The target is soluble guanylate cyclase 89Da (Gyc89Da) from Drosophila melanogaster.

Target sequence: MYGMLYESVQHYVQEEYGVDIWRKVCHIIDCKHNSFKTHQIYPDKLMPDIAEALSACTGESFDFCMNFFGRCFVRFFSNFGYDKMIRSTGRYFCDFLQSIDNIHLIMRFTYPKMKSPSMQLTNMDDNGAVILYRSSRTGMSKYLIGQMTEVAREFYGLEIKAYVIESQNDISGGTAGPIKLTDGPLTVIVKYRLDFD

Starting antibody Fv, with heavy (HC) and light (LC) chains each numbered sequentially: VH: EVQLVESGGGLVQPGGSLRLSCAASGFTFSRYWMHWLRQVPGKGPVWVSRIYSEGTSTTYADSVRGRFTISRDNANNTLFLQMNSLRADDTALYFCARVYKGSWYFDYWGQGTPVTVSS VL: EIVLTQSPVTLSVSPGERVTLSCRASQSVDSYLAWYQQKLGQGPRLLIYGASTRATDIPARFSGSGSETEFTLTISSLQSEDFAVYYCQQYDYWPYTFGQGTKLEIK

This is the structural model for those sequences.
Amino acid sequence: MYGMLYESVQHYVQEEYGVDIWRKVCHIIDCKHNSFKTHQIYPDKLMPDIAEALSACTGESFDFCMNFFGRCFVRFFSNFGYDKMIRSTGRYFCDFLQSIDNIHLIMRFTYPKMKSPSMQLTNMDDNGAVILYRSSRTGMSKYLIGQMTEVAREFYGLEIKAYVIESQNDISGGTAGPIKLTDGPLTVIVKYRLDFD
Amino acid sequence: EVQLVESGGGLVQPGGSLRLSCAASGFTFSRYWMHWLRQVPGKGPVWVSRIYSEGTSTTYADSVRGRFTISRDNANNTLFLQMNSLRADDTALYFCARVYKGSWYFDYWGQGTPVTVSS
Amino acid sequence: EIVLTQSPVTLSVSPGERVTLSCRASQSVDSYLAWYQQKLGQGPRLLIYGASTRATDIPARFSGSGSETEFTLTISSLQSEDFAVYYCQQYDYWPYTFGQGTKLEIK
Repeated sequence: MYGMLYESVQHYVQEEYGVDIWRKVCHIIDCKHNSFKTHQIYPDKLMPDIAEALSACTGESFDFCMNFFGRCFVRFFSNFGYDKMIRSTGRYFCDFLQSIDNIHLIMRFTYPKMKSPSMQLTNMDDNGAVILYRSSRTGMSKYLIGQMTEVAREFYGLEIKAYVIESQNDISGGTAGPIKLTDGPLTVIVKYRLDFD
Repeated sequence: EVQLVESGGGLVQPGGSLRLSCAASGFTFSRYWMHWLRQVPGKGPVWVSRIYSEGTSTTYADSVRGRFTISRDNANNTLFLQMNSLRADDTALYFCARVYKGSWYFDYWGQGTPVTVSS
Repeated sequence: EIVLTQSPVTLSVSPGERVTLSCRASQSVDSYLAWYQQKLGQGPRLLIYGASTRATDIPARFSGSGSETEFTLTISSLQSEDFAVYYCQQYDYWPYTFGQGTKLEIK
């Protein structure tokens, strides 16, 4: 993952939990980075490793930490101008949902090695939407739920409940299980339901 | 001046319920994490529960999980602890405390409110 | 969970003396240790955090030192208002834990 994602985690972990918590997290995961470089690639496993360490230091669940990190990235958008990009997708949250793949394409101009998921709006009604998610990464469902929830709230004033209704080749829940950090033939397929409030 | 004032303690029978309150003043309550701790005479404090500034996330000691519920009212600068299914080993002096600037040590405590659980 | 053991349990001293209180952790807590003072009928008062940093408005006679598993609180010239119970608290790993206390009483 690009360092921009880890910069957002460091920034908001320090803001919410304090700089001492971030130092503890870095000690637990044996992180040698004083700061993340926005355009540098870092291992994908670093994200769940940070979540597990933060869980151990704070008593929050792994799933909460991953959700929080998803929210951190959305809050960090203004530092990179992506807040304006999101606001330009349309008046309604579903306009944004239909534009996610185009947003990822635009981001690849700046981040050419970005491995973005496919995000397809497959169903929409007055009460919500269904997203078909495809990725080479496992264990990201709570992170994505955090991102979608925060975008809805921050940009559209909409409270949503997002949850997994189907999944293939993914893992769930925190902790010691192996995390598949591959871009091989294995494709993670997840169907999300978003209930609008 | 920072002040934390606990109330709502008293004598209750085993299996009973009690609701503690903590009135806060002298600081921006909504920006701080709030905690409940308890202390048996002659022993050190024991952590009970935490609630974040937004009130959306809570954490409990294993000994009280499922029985106690922490909540806050940021509009009225008040912290609460709903205690259900009380047991004799819940007997203690209960304190509210705030956390200093995104850290995990307690920079201000109230005077405490006594809770006694006995038949 | 991390157990903190304080020594001595009780210390009888006179005003003006230098006192040293000890706290030992069952595993390393780096420098994430706080010290509190508690007088009868009152809530604890934060004295030291980060093993050695004085809290706001704490007199210079209070100092902390140590790291990992061994920590000390020193009062360089004991005042009459310093007779109380003293607790250490670790905040390295959840859950937070406190020592059993050291009672400092007048000789």

All structures and binding effects here are computed, and none has been tested experimentally.

## Mutant 1

The predicted outcome of HC R31K, E54D, S57R and R98K with LC Y91W is a gain in binding. S57R adds positive charge to CDR-H2, Y91W enlarges a CDR-L3 ring, and the other substitutions preserve charge. Neither this mutant nor the starting design is placed reliably on the target, so contacts cannot explain the gain. This mutant becomes the parent.

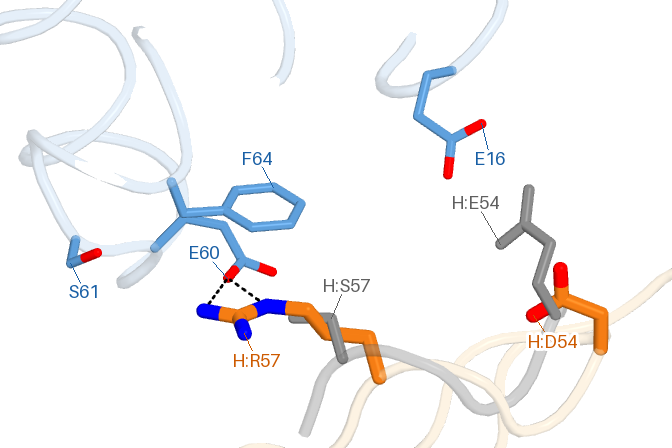
HC S57R and E54D, with old side chains in gray, new ones in orange, and target Glu16, Glu60, Ser61 and Phe64 in blue. Here and below, any dashes link polar atoms that lie close in one sampled model; a bond that most other predictions lack is treated as absent in the text.

## Mutant 2

In this model, HC Y52W with LC W91Y appears to leave the antibody worse at binding. CDR-H2 trades a phenol for a bulkier indole, while CDR-L3 regains its original tyrosine. The pose remains uncertain, and the loss cannot be assigned to either substitution. The parent is unchanged.

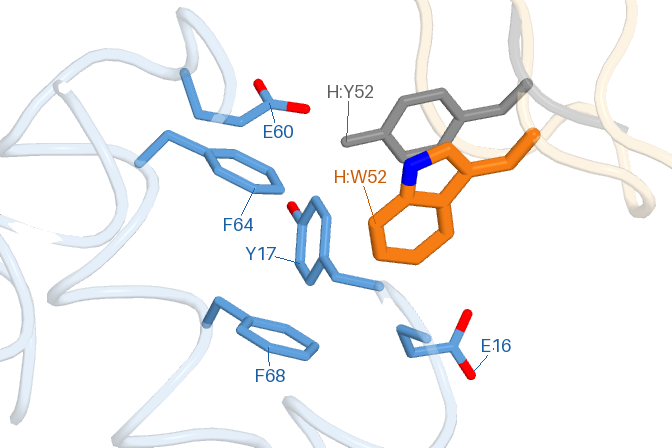
HC Y52W, with target Glu16, Tyr17, Glu60, Phe64 and Phe68.

## Mutant 3

HC W33Y and R57Y with LC W91M and D92E likely give a poorer binder than the parent. Both tryptophans give way to smaller residues, CDR-H2 loses a positive charge, and an acidic side chain in CDR-L3 lengthens. Without a dependable pose, the cause stays open. None is kept.

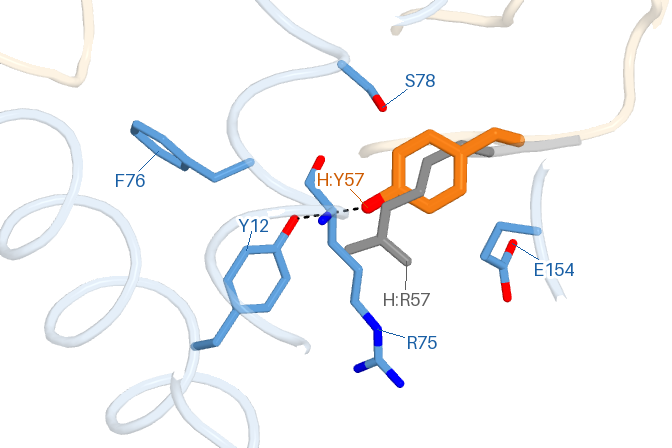
HC R57Y, with the old binder overlaid on the new pose and target Tyr12, Arg75, Phe76, Ser78 and Glu154 drawn.

## Mutant 4

For HC R57I, K101N and W104F, the computed binding verdict is unfavorable. The substitutions remove positive charge from CDR-H2 and CDR-H3 and shrink a CDR-H3 ring. As in mutant 3, losing HC Arg57 accompanies a decline, but the other substitutions and an unresolved pose prevent singling it out. The parent stays.

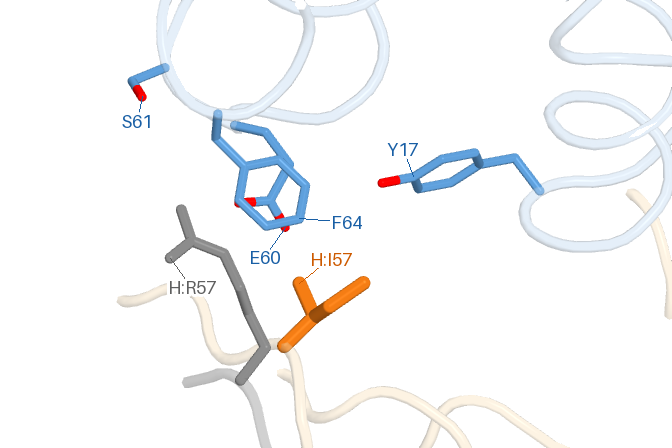
HC R57I, with target Tyr17, Glu60, Ser61 and Phe64.

## Mutant 5

The modeled outcome of HC T56K, T59N, K98R and S103H with LC W91Y is a large gain in binding. The antibody now adopts a well-defined pose. In CDR-H2, HC Asn59 hydrogen-bonds to target Glu60, whose carboxylate suits an amide donor. The restored LC Tyr91 makes a backbone hydrogen bond with target Lys24.

HC Lys56, Arg98 and His103 make no lasting target contact, though they may shape their loops. No substitution can be credited alone, and LC W91Y also occurs in the unfavorable mutant 2. All five carry forward in the new parent.

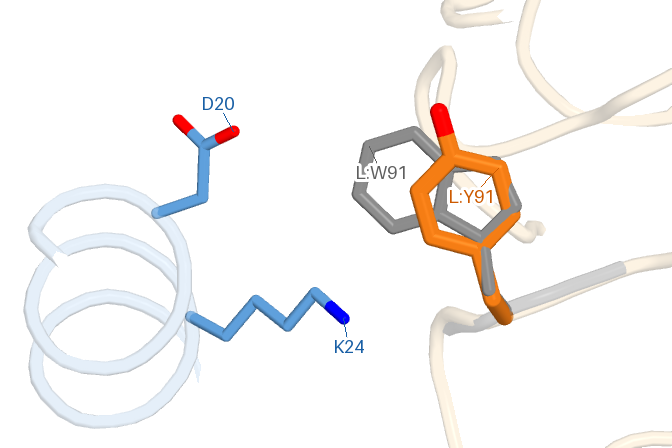
LC W91Y, with target Asp20 and Lys24.

## Mutant 6

In this model, HC H35Y and D54S appear to leave binding no better or worse. Neither position, in CDR-H1 and CDR-H2 respectively, engages the target consistently before or after. Elsewhere, HC Tyr52 gains a hydrogen bond to target Tyr17 and HC Arg57 settles against target Glu60, without evident benefit. The parent is retained.

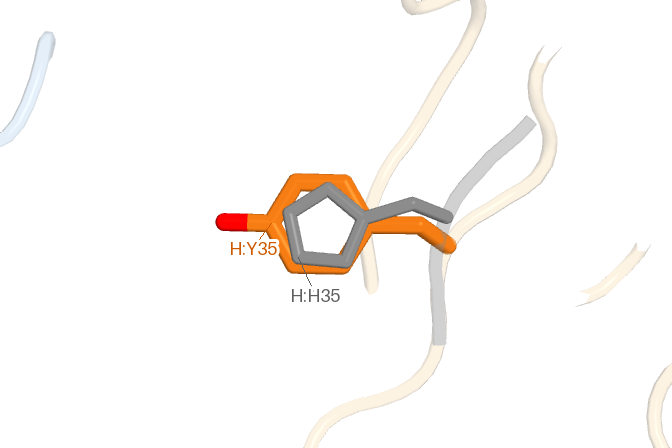
HC H35Y, with no target residue near enough to draw.

## Mutant 7

HC D54S and K56H with LC Q89L give a binder likely on par with the parent. The substitutions remove charges from CDR-H2 and a polar group from CDR-L3, all at positions without persistent target contact, which may explain the tolerance. The extra contacts of mutant 6 recur, and LC Asp92 forms a salt bridge with target Lys24, yet these bring no net advantage. Nothing carries forward.

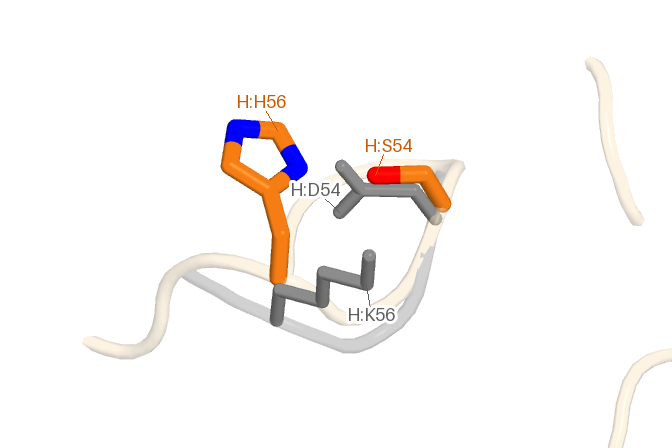
HC D54S and K56H, with no target residue in drawing range.

## Mutant 8

For HC G102Y with LC Y91W and Y96I, the predicted binding verdict is strongly unfavorable. In the parent, HC Gly102 in CDR-H3 grazes target Tyr17 and Gly18. LC Tyr91 has its backbone hydrogen bond with target Lys24, and LC Tyr96 hydrogen-bonds to the backbone of target Cys57.

The mutant no longer has a reliable pose. Tyrosine may be too large for the glycine's place, isoleucine has no hydroxyl to bond with, and tryptophan may shift CDR-L3. These possibilities cannot be separated, and all three substitutions are dropped.

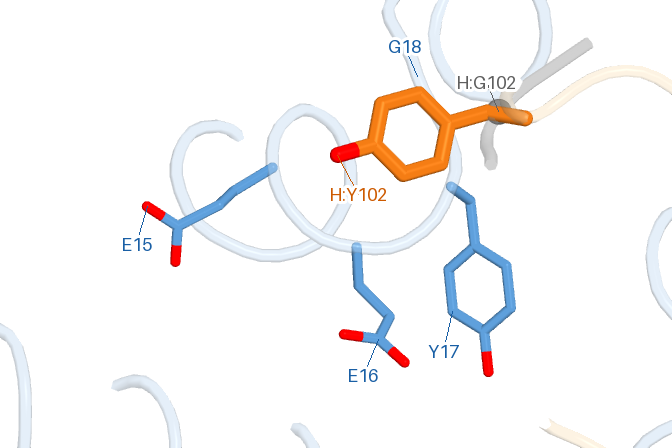
HC G102Y, with target Glu15, Glu16, Tyr17 and Gly18.

## Mutant 9

The expected outcome of HC D54S with LC Q89L is no real change in binding. As in mutant 7, neither the old nor the new residues hold a target contact. LC Asp92 again pairs with target Lys24, and LC Tyr93 gains packing against target Ala56, apparently to little effect. Mutant 5 remains the parent.

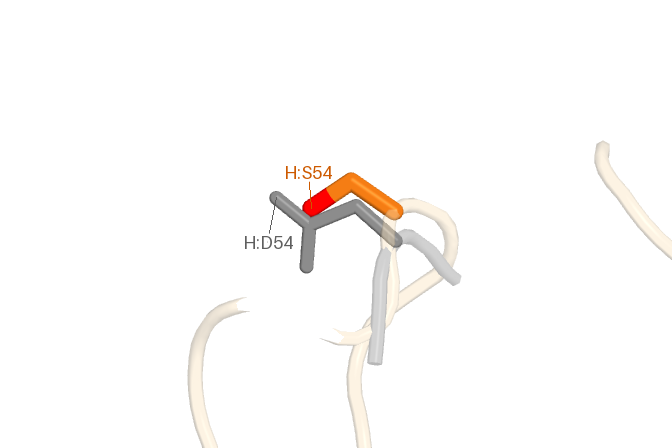
HC D54S, with no target residue close enough to show.

## Mutant 10

In this model, HC D54S and K101P with LC G50K appear to leave the antibody better at binding. In CDR-L2, where glycine had no stable contact, LC Lys50 reaches target Asp20 to form a salt bridge, although it also approaches the like-charged target Arg23. HC Pro101 gives up the lysine's packing against target Glu16 and makes no lasting contact, but its ring may stiffen CDR-H3.

HC position 54 still does not engage the target, and D54S occurs in three neutral mutants. The salt bridge and the proline are therefore the more plausible contributors. This mutant becomes the parent.

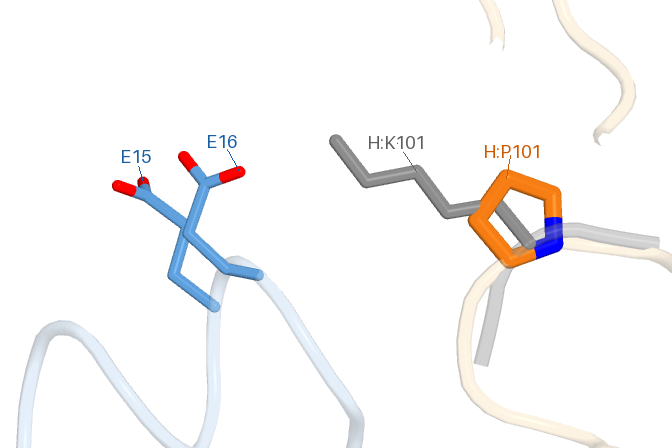
HC K101P, with target Glu15 and Glu16.

## Mutant 11

HC P101K with LC S31N and K50G likely makes a poorer binder than the parent. HC Lys101 rests against target Glu16 and forms a salt bridge with it, while LC Gly50 loses the bridge to target Asp20. LC position 31 in CDR-L1 has no regular contact either way. The new charge pair seems not to make up for losing the old one and the proline. The parent stands.

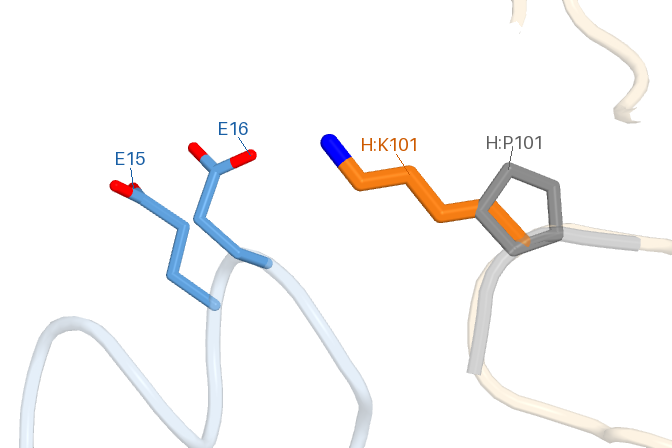
HC P101K, with target Glu15 and Glu16.

## Mutant 12

For HC K56Y and P101K with LC K50G, the modeled binding verdict is unfavorable. The salt bridge to target Asp20 is again exchanged for one to target Glu16, which HC Tyr56 now brushes. HC Trp33 and Tyr52 gain contacts with target Tyr17, and HC Arg57 adds packing against target Glu60. These additions apparently do not offset the two reversions, and the mutant is set aside.

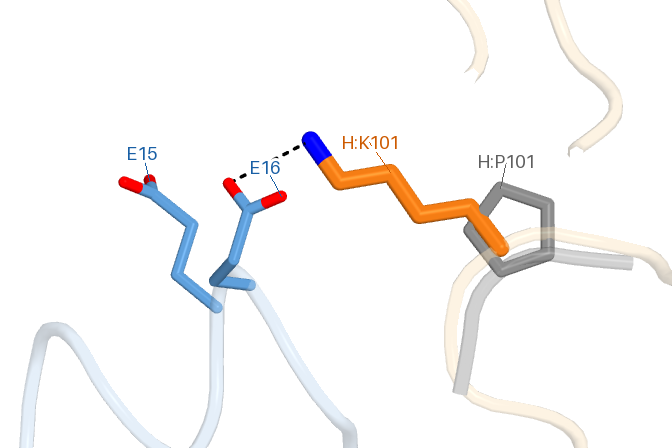
HC P101K, shown alongside target Glu15 and Glu16.

## Mutant 13

The computed outcome of HC P101K with LC K50G and Y93F is a loss of binding. In CDR-L3, LC Phe93 keeps the tyrosine's packing against target Ile28 and extends it to target Ala56, so this nonpolar contact seems not to need the hydroxyl. LC Asp92 gains a backbone hydrogen bond with target Lys24.

HC Lys101 again lies against target Glu16, and the bridge to target Asp20 disappears. The reversions shared with mutants 11 and 12 are the probable cause of the loss. The parent is kept.

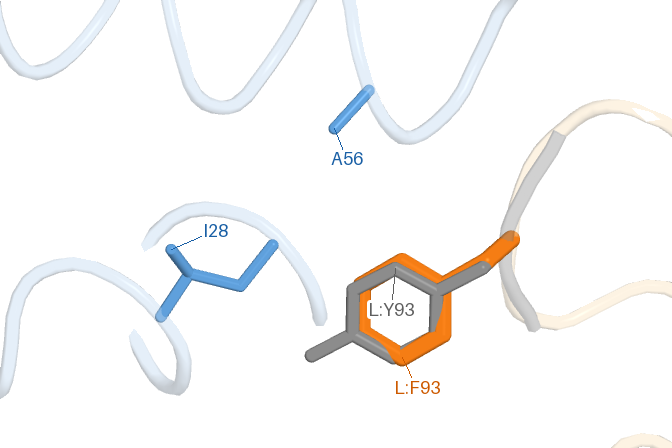
LC Y93F, with target Ile28 and Ala56.

## Mutant 14

In this model, HC K31S and P101K appear to leave the antibody slightly worse at binding. HC position 31 in CDR-H1 has no sustained contact with either side chain, while HC Lys101 regains packing and a salt bridge with target Glu16. HC Tyr52 shifts its packing from target Tyr17 to Glu60, and LC Asp92 and Tyr93 gain contacts with target Lys24 and Ala56, respectively.

LC Lys50 remains, and the decline is milder than in mutants 11 to 13, suggesting that this lysine helps. Proline may offer a small benefit too, though K31S confounds that reading. Neither substitution is kept.

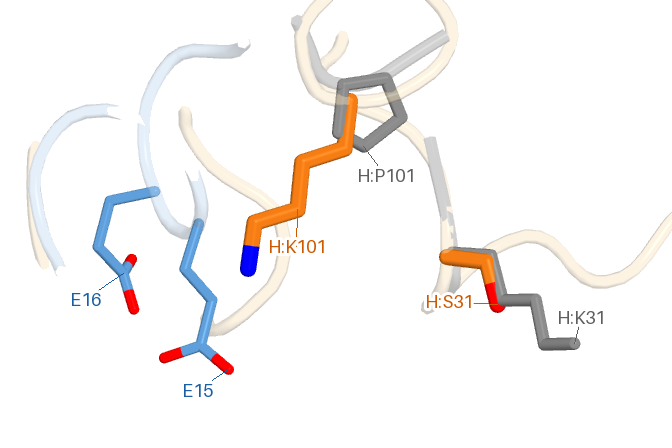
HC P101K and K31S, with target Glu15 and Glu16.

## What the predictions favor

Mutant 10 is the best design overall, with a confidently modeled interface and far better predicted binding than the start. Its net substitutions are HC R31K, E54S, T56K, S57R, T59N, K101P and S103H, plus LC G50K.

Final sequence: VH: EVQLVESGGGLVQPGGSLRLSCAASGFTFSKYWMHWLRQVPGKGPVWVSRIYSSGKRTNYADSVRGRFTISRDNANNTLFLQMNSLRADDTALYFCARVYPGHWYFDYWGQGTPVTVSS VL: EIVLTQSPVTLSVSPGERVTLSCRASQSVDSYLAWYQQKLGQGPRLLIYKASTRATDIPARFSGSGSETEFTLTISSLQSEDFAVYYCQQYDYWPYTFGQGTKLEIK

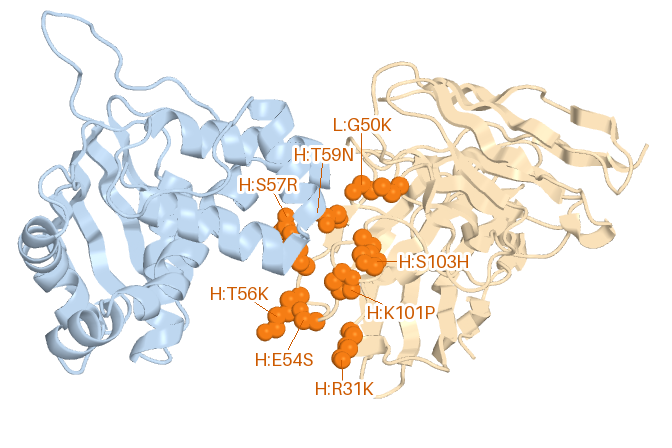
The final complex, with the target in pale blue, the binder in pale orange and side chains that differ from the start as orange spheres.

The predictions favor positive charges and hydrogen-bond donors around target Glu60. HC Arg50 and Arg57 supply salt bridges, while HC Tyr52 and Asn59 supply hydrogen bonds. They also favor lysine at LC position 50, opposite target Asp20, despite the nearby target Arg23.

Aromatic residues carry most of the remaining interface. HC Tyr52 and Trp104 cover target Tyr17, with the tryptophan also reaching target Ile21 and Thr58. LC Tyr32 lies against target Asp20 and Lys24, LC Tyr93 against target Ile28, and LC Trp94 against target Thr58 and Gly59. LC Tyr91 and Tyr96 add hydrogen bonds to target Lys24 and Cys57, respectively.

The models argue against combining bulk at HC position 102 with replacement of LC Tyr91 and Tyr96, and against giving up LC Lys50 and HC Pro101 for contact with target Glu16. The substitutions tried at HC positions 35 and 54 and LC position 89 show no clear benefit of their own.